# Antibody mutations against Sphingopyxis DnaA

The target is the chromosomal replication initiator DnaA from Sphingopyxis, possibly a single domain of it.

Target sequence: MTASPLDPRQLARDADAPLAVVRFLFAAAEDDPTLVRLIRGGALDQETVKLRRAIILVSKLHAYASLPQIGRALNRDHSSIQRSLNEAIQMLVEDASFRALCRQIVQTCARFRSAA

Starting antibody Fv, numbered sequentially along each chain: VH: EVQLQESGPSLVKPSQTLSLTCSVTGDSISYLHWSWIRKFPGNKLEYMGYIDDEGDAHYHPSLKSRISITRDTSKNQHYLQLSSVTTEDTATYYCANVAGDYWGEGTLVTVSA VL: DIVLTQSPATLSVTPGDSVSLSCRASQSIDQYLHWYQQKSHESPRLLIKYAMVRESGIPSRFSGSGSGTDFTLSINSVETEDFGMYFCQQVLNQNPTFGGGTKLEIK

Predicted complex (target, then binder):
Amino acid sequence: MTASPLDPRQLARDADAPLAVVRFLFAAAEDDPTLVRLIRGGALDQETVKLRRAIILVSKLHAYASLPQIGRALNRDHSSIQRSLNEAIQMLVEDASFRALCRQIVQTCARFRSAA
Amino acid sequence: EVQLQESGPSLVKPSQTLSLTCSVTGDSISYLHWSWIRKFPGNKLEYMGYIDDEGDAHYHPSLKSRISITRDTSKNQHYLQLSSVTTEDTATYYCANVAGDYWGEGTLVTVSA
Amino acid sequence: DIVLTQSPATLSVTPGDSVSLSCRASQSIDQYLHWYQQKSHESPRLLIKYAMVRESGIPSRFSGSGSGTDFTLSINSVETEDFGMYFCQQVLNQNPTFGGGTKLEIK
Repeated sequence: MTASPLDPRQLARDADAPLAVVRFLFAAAEDDPTLVRLIRGGALDQETVKLRRAIILVSKLHAYASLPQIGRALNRDHSSIQRSLNEAIQMLVEDASFRALCRQIVQTCARFRSAA
Repeated sequence: EVQLQESGPSLVKPSQTLSLTCSVTGDSISYLHWSWIRKFPGNKLEYMGYIDDEGDAHYHPSLKSRISITRDTSKNQHYLQLSSVTTEDTATYYCANVAGDYWGEGTLVTVSA
Repeated sequence: DIVLTQSPATLSVTPGDSVSLSCRASQSIDQYLHWYQQKSHESPRLLIKYAMVRESGIPSRFSGSGSGTDFTLSINSVETEDFGMYFCQQVLNQNPTFGGGTKLEIK
């Protein structure tokens, strides 16, 4: 097992953000610190934008996080988070792969143990 | 597949503490948020509170003085305690995840002398 | 608390009818509203999240609309398995609340 060079608890403290949101960020990034930095940075490619939207959606749905809280975790202002959430809700309607991505982020964070 | 199951006594006397357990399988409670909800006679639902991924509980203000939600991550369980119960606390008690897509089967608790 | 008022309290219909159930919030909750169904002797089942997004496995005859304070759950061509209680829930903040419910019953 390879340890992540970034610590989710330290990032949550540094950003003044809920740990749950930061854990979703790390799950989406598969613990890759380069991808964590891209997601929190200005990258506008389609795949990074899709990851941001998924993190925002699952943080709202599964953690009741406020838009300012999510913004601090993703280094974005709350109006940018609101726009991305609206887009994410639309993607839930239209895009099966986005629904699967959201489900996978939650499952990865929870580290499921099957009873079967 | 996530499964939730409530357990505890079905009958509690007034002034006592109601104690229930939610057992979760297929998911670790350490990383997600878990709720208690109750349904009164007459089909009214009340959100009681939840425990977050850091183990901190958040309660409905009307219950704050007599509710406790805790967890034991080694057993993958979370718990509800409601003190000083009256007959008005008679309800079916559910545990669920915060997103609302997984619910336990519910357990009826009757508060009666 | 944010109060959700559901109307009507009871809706009596014949299978095949199309119906609309209303949920009104005491203040704007944007689109942060979920709809649940609860049949007799069952746990609540999530139908619609964020006012308009059907949960996986929910039939297309169910749809949701609205934002702000006024929300609607629509059922096109009610089937016999649809009878039961319907609840809205606001999820704007860390104190979510439920509406009082609408009972959908056979006429």

All structures and binding outcomes here are computed predictions, not laboratory measurements.

## Design 1: VH H58Y, VH V98A, VL Q31S, VL Q94E

Are these four mutations a gain, a loss or a wash against the reference (the best design so far, here the starting one)?

Prediction: A large loss, so none is kept.

In the reference, VH V98 rests against target H62 and Y64, and VL Q31 hydrogen-bonds to target N86 and touches I89. VL Q94 only grazes target Y64, and VH H58 has no stable contact. The variant cannot be placed reliably on the target, and no single mutation can be blamed.

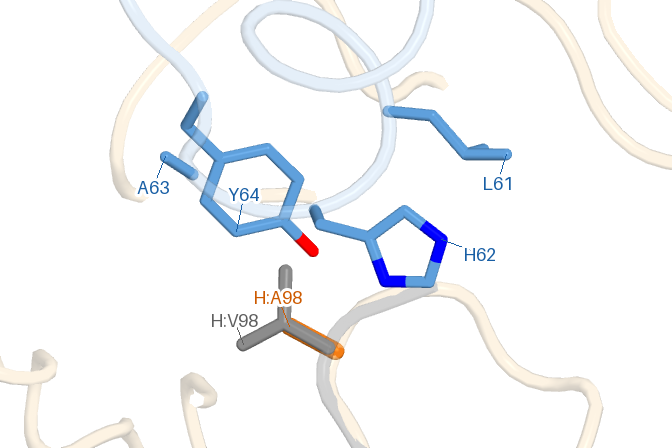
VH V98A near target H62 and Y64, overlaid on the reference pose, with the old side chain gray, the new one orange and target residues blue. Here and below, any dashes link polar atoms that lie close in one sampled model; the description keeps to bonds found in a majority of the models.

## Design 2: VH H33N, VH D53Y, VL Q31Y, VL V53Q

Is this set expected to increase affinity?

Prediction: No, a large decrease is expected, and the reference stands.

VH D53 forms a salt bridge with target R23 and a hydrogen bond to the A20 backbone. Tyrosine cannot supply that charge. The set also alters VH H33 against target A63, VL Q31 at target N86 and I89, and VL V53 against target L92. With no dependable pose, their effects cannot be separated.

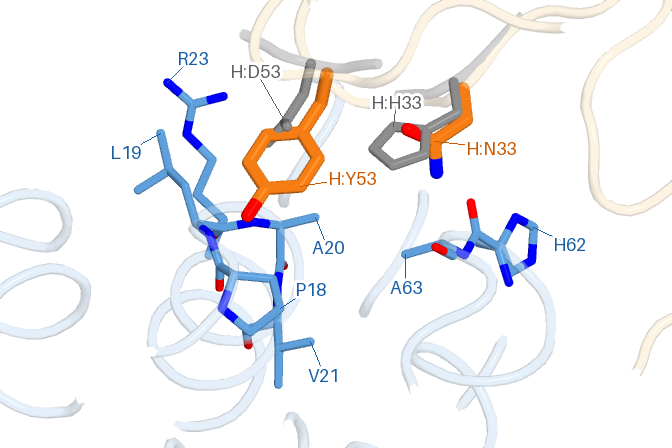
VH D53Y and H33N near target A20, R23 and A63, overlaid on the reference pose.

## Design 3: VH Y31L

Is VH Y31L likely to make the antibody stickier toward the target?

Prediction: No, likely less sticky, so tyrosine stays.

The ring of VH Y31, in CDR-H1, lies against target R23, C109 and A110. With leucine, the binding pose becomes uncertain. A broad aromatic face probably covers this patch better than a smaller, branched side chain.

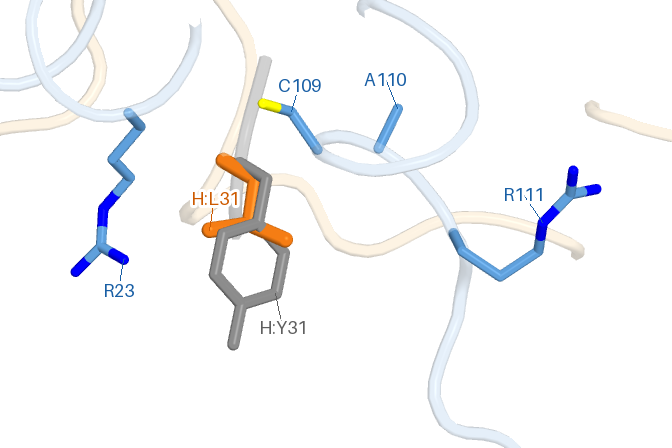
VH Y31L with target R23, C109 and A110.

## Design 4: VH H33Q

Claim: VH H33Q improves on the reference. Agree or disagree?

Prediction: Disagree; it is predicted to bind far worse and is dropped.

VH H33 sits against target A63, and the glutamine variant finds no convincing placement. A flexible polar amide may be a poor substitute for a ring beside alanine's methyl group.

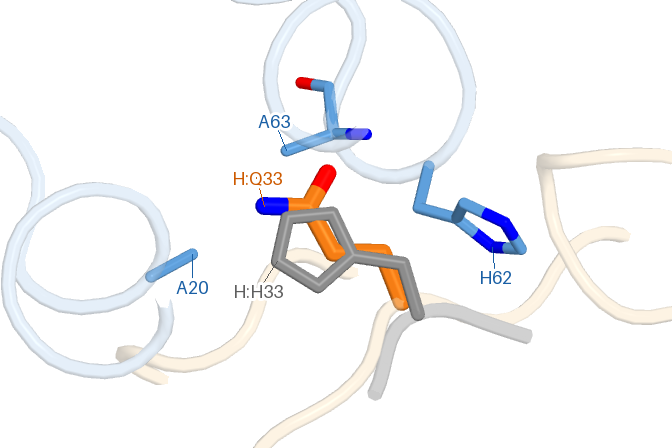
VH H33Q with target A20, H62 and A63.

## Design 5: VH Y50V, VH D53E, VH N97R, VL Y32W

Is this combination an upgrade?

Prediction: No, a large downgrade, and it is discarded.

In the reference, VH Y50 meets target Y64, VH D53 pairs with target R23, VH N97 brushes target H62, and VL Y32 lies against target K60 and L85. The mutations shrink the first side chain and enlarge the other three. No reliable pose emerges to show which change does the harm.

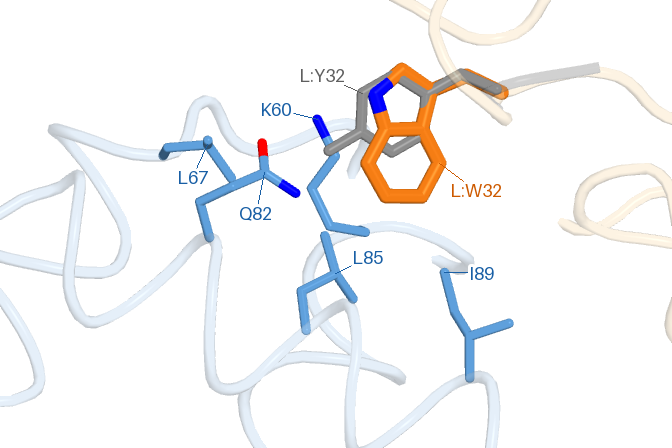
VL Y32W with target K60, Q82 and L85.

## Design 6: VL D30N

Is the VL D30N version a better binder than the reference?

Prediction: Yes, it is the better binder in the model and becomes the reference.

VL D30, in CDR-L1, only skims target Q82. Asparagine skims both Q82 and N86, while VL M52 gains contact with target V93. A neutral amide may suit these uncharged polar neighbours, though such faint contacts explain little.

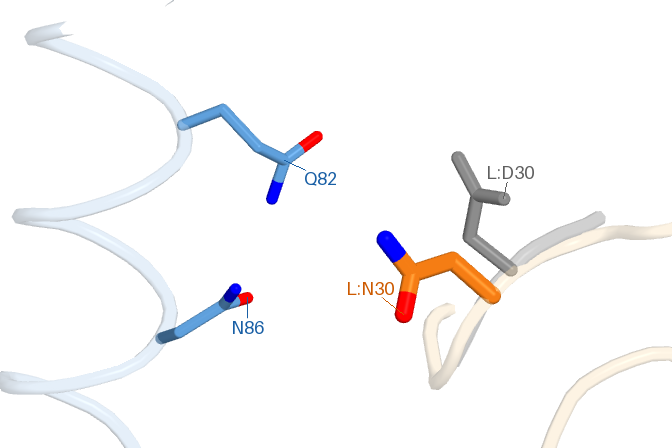
VL D30N with target Q82 and N86.

## Design 7: VL N30R

A quick check on VL N30R: gain, loss or wash?

Prediction: A loss, so asparagine stays.

Arginine replaces the light contacts with a hydrogen bond and closer packing at target Q82, so the contacts do not explain the result. Since asparagine outperforms both aspartate and arginine, the site may prefer a small, neutral side chain.

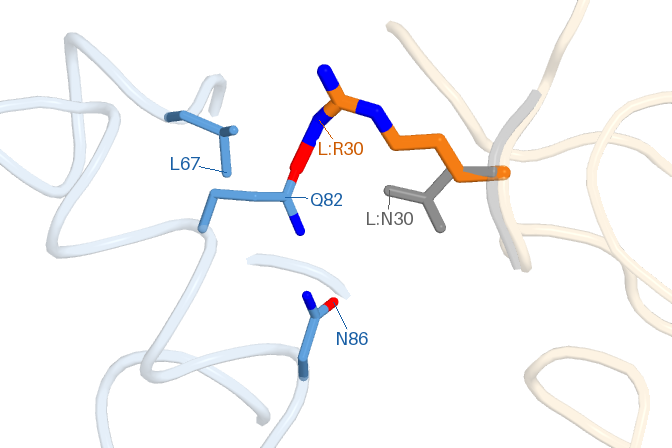
VL N30R with target Q82 and N86.

## Design 8: VH V98A

Is VH V98A alone expected to increase affinity?

Prediction: No, a decrease is expected, and valine stays.

At this CDR-H3 position, both residues touch target H62 and Y64 and make a backbone hydrogen bond to Y64. Nearby, VL H34 gains contact with target L61, but VL V91 loses target Y64. With these neighbours, alanine may leave Y64 too loosely enclosed.

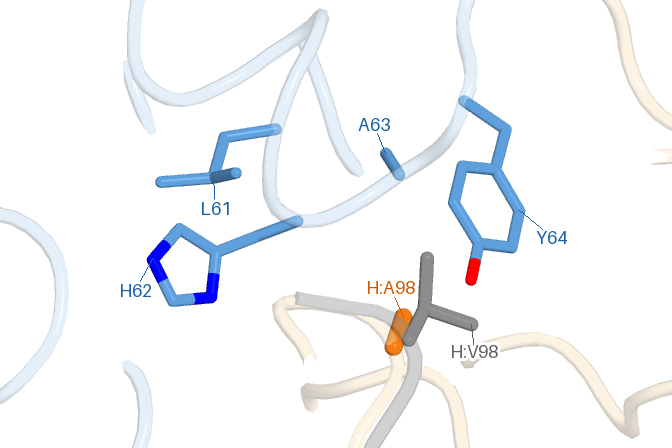
VH V98A with target L61, H62 and Y64.

## Design 9: VH V98S

Is VH V98S likely to make the antibody stickier?

Prediction: No, likely much less sticky, so it is dropped.

Serine keeps valine's contacts with target Y64 but loses H62. New contacts from VL H34 to target L61 and from VL Y50 to the target L57 backbone do not compensate. A hydroxyl is probably harder to bury here than a nonpolar group.

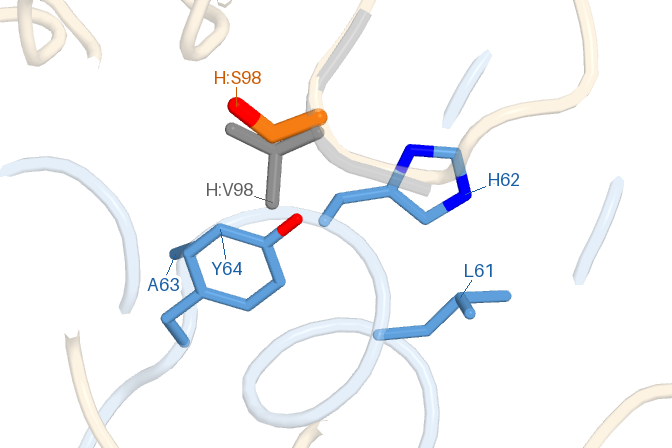
VH V98S with target H62, A63 and Y64.

## Design 10: VH A99M

Claim: VH A99M beats the reference. Agree or disagree?

Prediction: Disagree; much weaker binding is predicted, and alanine stays.

VH A99 nestles against target L61 and H62. With methionine, the complex has no trustworthy arrangement, which suggests too little room for a long side chain.

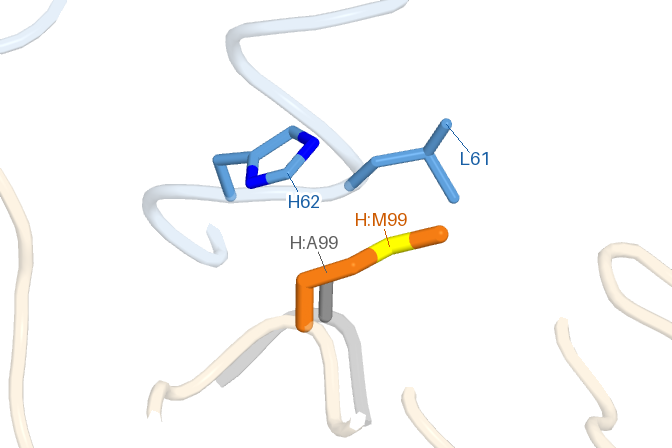
VH A99M with target L61 and H62.

## Design 11: VH S30L

Is VH S30L an upgrade?

Prediction: No, more of a sidegrade, and the reference is unchanged.

The backbone of VH S30 hydrogen-bonds to target R23, whereas leucine makes no lasting contact. That bond appears dispensable, and the added hydrophobic bulk finds no partner.

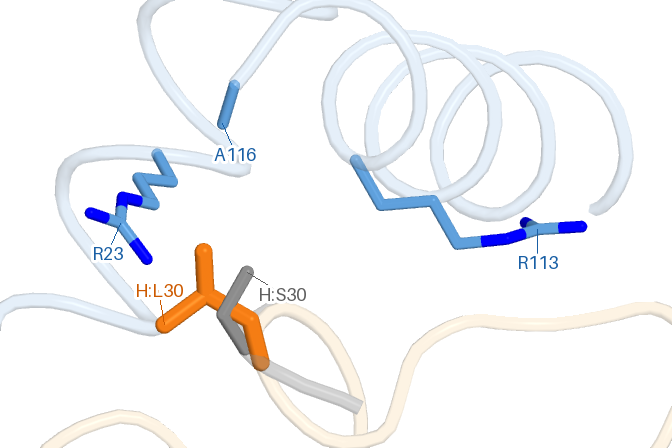
VH S30L with target R23, R113 and A116.

## Design 12: VH H33F, VL Y32L, VL M52N, VL V91I

Do these four mutations make a better binder than the reference?

Prediction: Yes, stronger binding is predicted, and all four enter the reference.

VH F33 keeps histidine's contact with target A63 and adds A20, plausibly a good match of nonpolar ring and methyl groups. VL I91 keeps target Y64 and adds packing and a backbone hydrogen bond at K60. VL L32 retains target K60 and L85 but loses tyrosine's hydrogen bond to Q82. VL N52 loosens the contact with target V93.

Elsewhere, VH Y47 reaches target Y64, VL N30 bonds to target N86, and VL H34 replaces VL Y50 in packing against target L61. VH D27 loses target A110, and VH D53 loses its bond to the target A20 backbone. The credit belongs to the set as a whole.

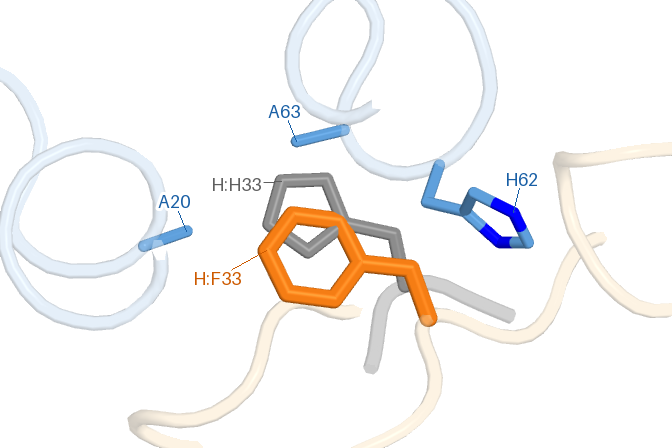
VH H33F with target A20, H62 and A63.

## Design 13: VH V98A

On this reference, is VH V98A a gain, a loss or a wash?

Prediction: A gain, and it is carried forward.

Alanine again preserves the contacts with target H62 and Y64, including the backbone hydrogen bond, so contacts alone do not explain the reversal from design 8. Perhaps the bulkier VH F33 and VL I91 now fill the space around target A63 and Y64, making a smaller residue the better fit.

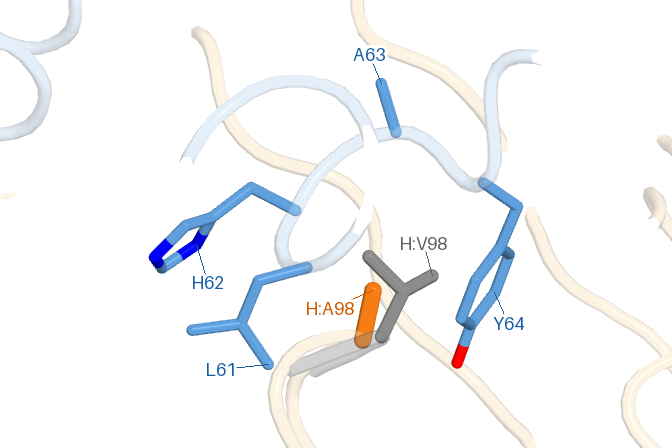
VH V98A with target H62, A63 and Y64.

## Design 14: VH Y50N

Is VH Y50N expected to raise affinity?

Prediction: No, a decrease is expected, so tyrosine stays.

VH Y50, in CDR-H2, presses against target Y64, which asparagine hardly reaches. The lost contact between aromatic side chains is the likely cost.

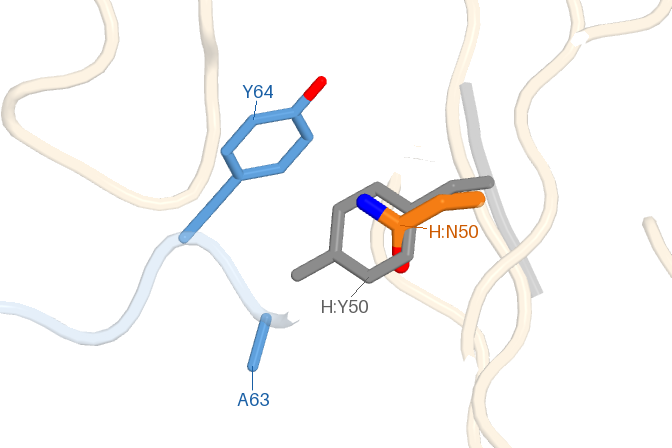
VH Y50N with target A63 and Y64.

## Design 15: VL N52M

Is VL N52M likely to make the antibody stickier?

Prediction: No, likely unchanged, and asparagine stays.

VL N52, in CDR-L2, only brushes target I89 and V93. Methionine contacts both plus Q90, and VH D53 regains its bond to the target A20 backbone. These additions bring no clear benefit, suggesting that this position contributed little to the gain in design 12.

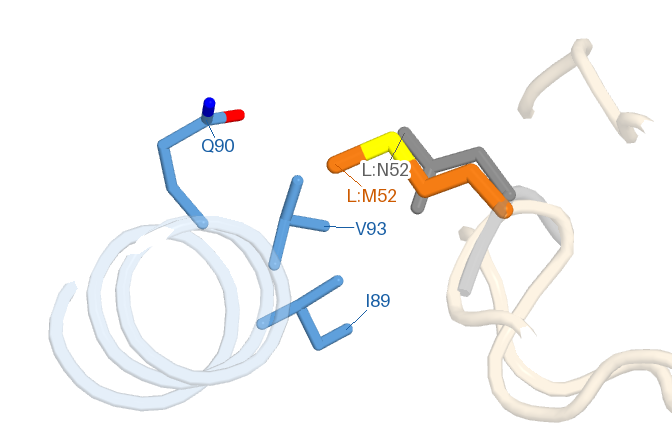
VL N52M with target I89, Q90 and V93.

## Design 16: VH D27N

Claim: VH D27N outperforms the reference. Agree or disagree?

Prediction: Agree; it is predicted to bind better and is kept.

VH D27 forms a salt bridge with target R111. Asparagine gives this up and settles against target A110, while the backbones of VH S28 and target A110 form a hydrogen bond. VH Y47 also bonds to target Y64, and VH D53 to the target A20 backbone. Releasing the charge pair may let CDR-H1 sit more snugly.

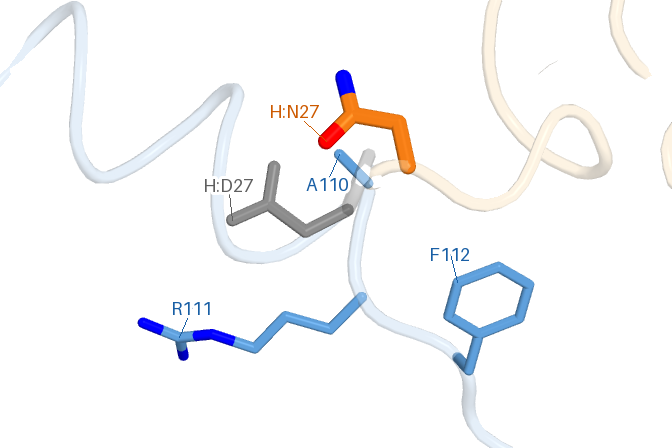
VH D27N with target A110, R111 and F112.

## The final design

Design 16 is the best overall, with a confidently modelled interface and far better predicted binding than the start. It carries VH D27N, H33F and V98A, and VL D30N, Y32L, M52N and V91I.

Final sequence: VH: EVQLQESGPSLVKPSQTLSLTCSVTGNSISYLFWSWIRKFPGNKLEYMGYIDDEGDAHYHPSLKSRISITRDTSKNQHYLQLSSVTTEDTATYYCANAAGDYWGEGTLVTVSA VL: DIVLTQSPATLSVTPGDSVSLSCRASQSINQLLHWYQQKSHESPRLLIKYANVRESGIPSRFSGSGSGTDFTLSINSVETEDFGMYFCQQILNQNPTFGGGTKLEIK

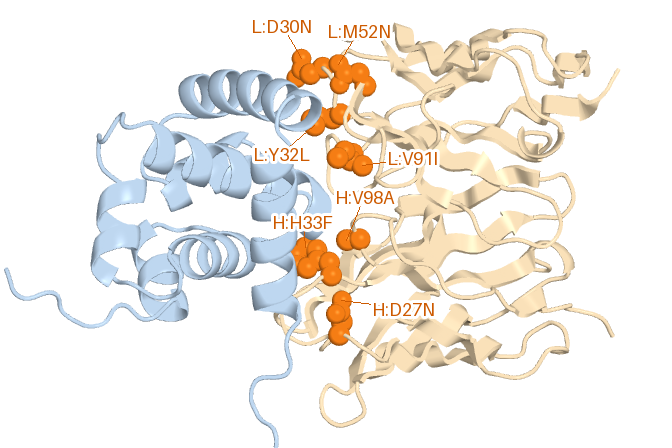
The final complex, with the target pale blue, the antibody pale orange and side chains that differ from the start as orange spheres.

## What this target wants

The predictions favor close, largely nonpolar packing around target K60 to Y64. That means an aromatic ring at VH 50, alanine at VH 99, and a small nonpolar residue at VH 98, its best size depending on its neighbours. VH F33 and VL I91 fit here too, though they were tested only within a group.

At target R23, C109 and A110, the predictions favor tyrosine at VH 31. The best design also keeps VH D53 and E54 paired with target R23 and R9, VH L32 against target F24 and V106, and VL Y50 bonded to the target L57 and L61 backbones, although none was tested alone. Asparagine is preferred to aspartate at VH 27 and VL 30, while VH 30 and VL 52 tolerate the swaps tried.

The predictions argue against glutamine at VH 33, serine at VH 98, methionine at VH 99, arginine at VL 30, and giving up the rings at VH 31 or VH 50.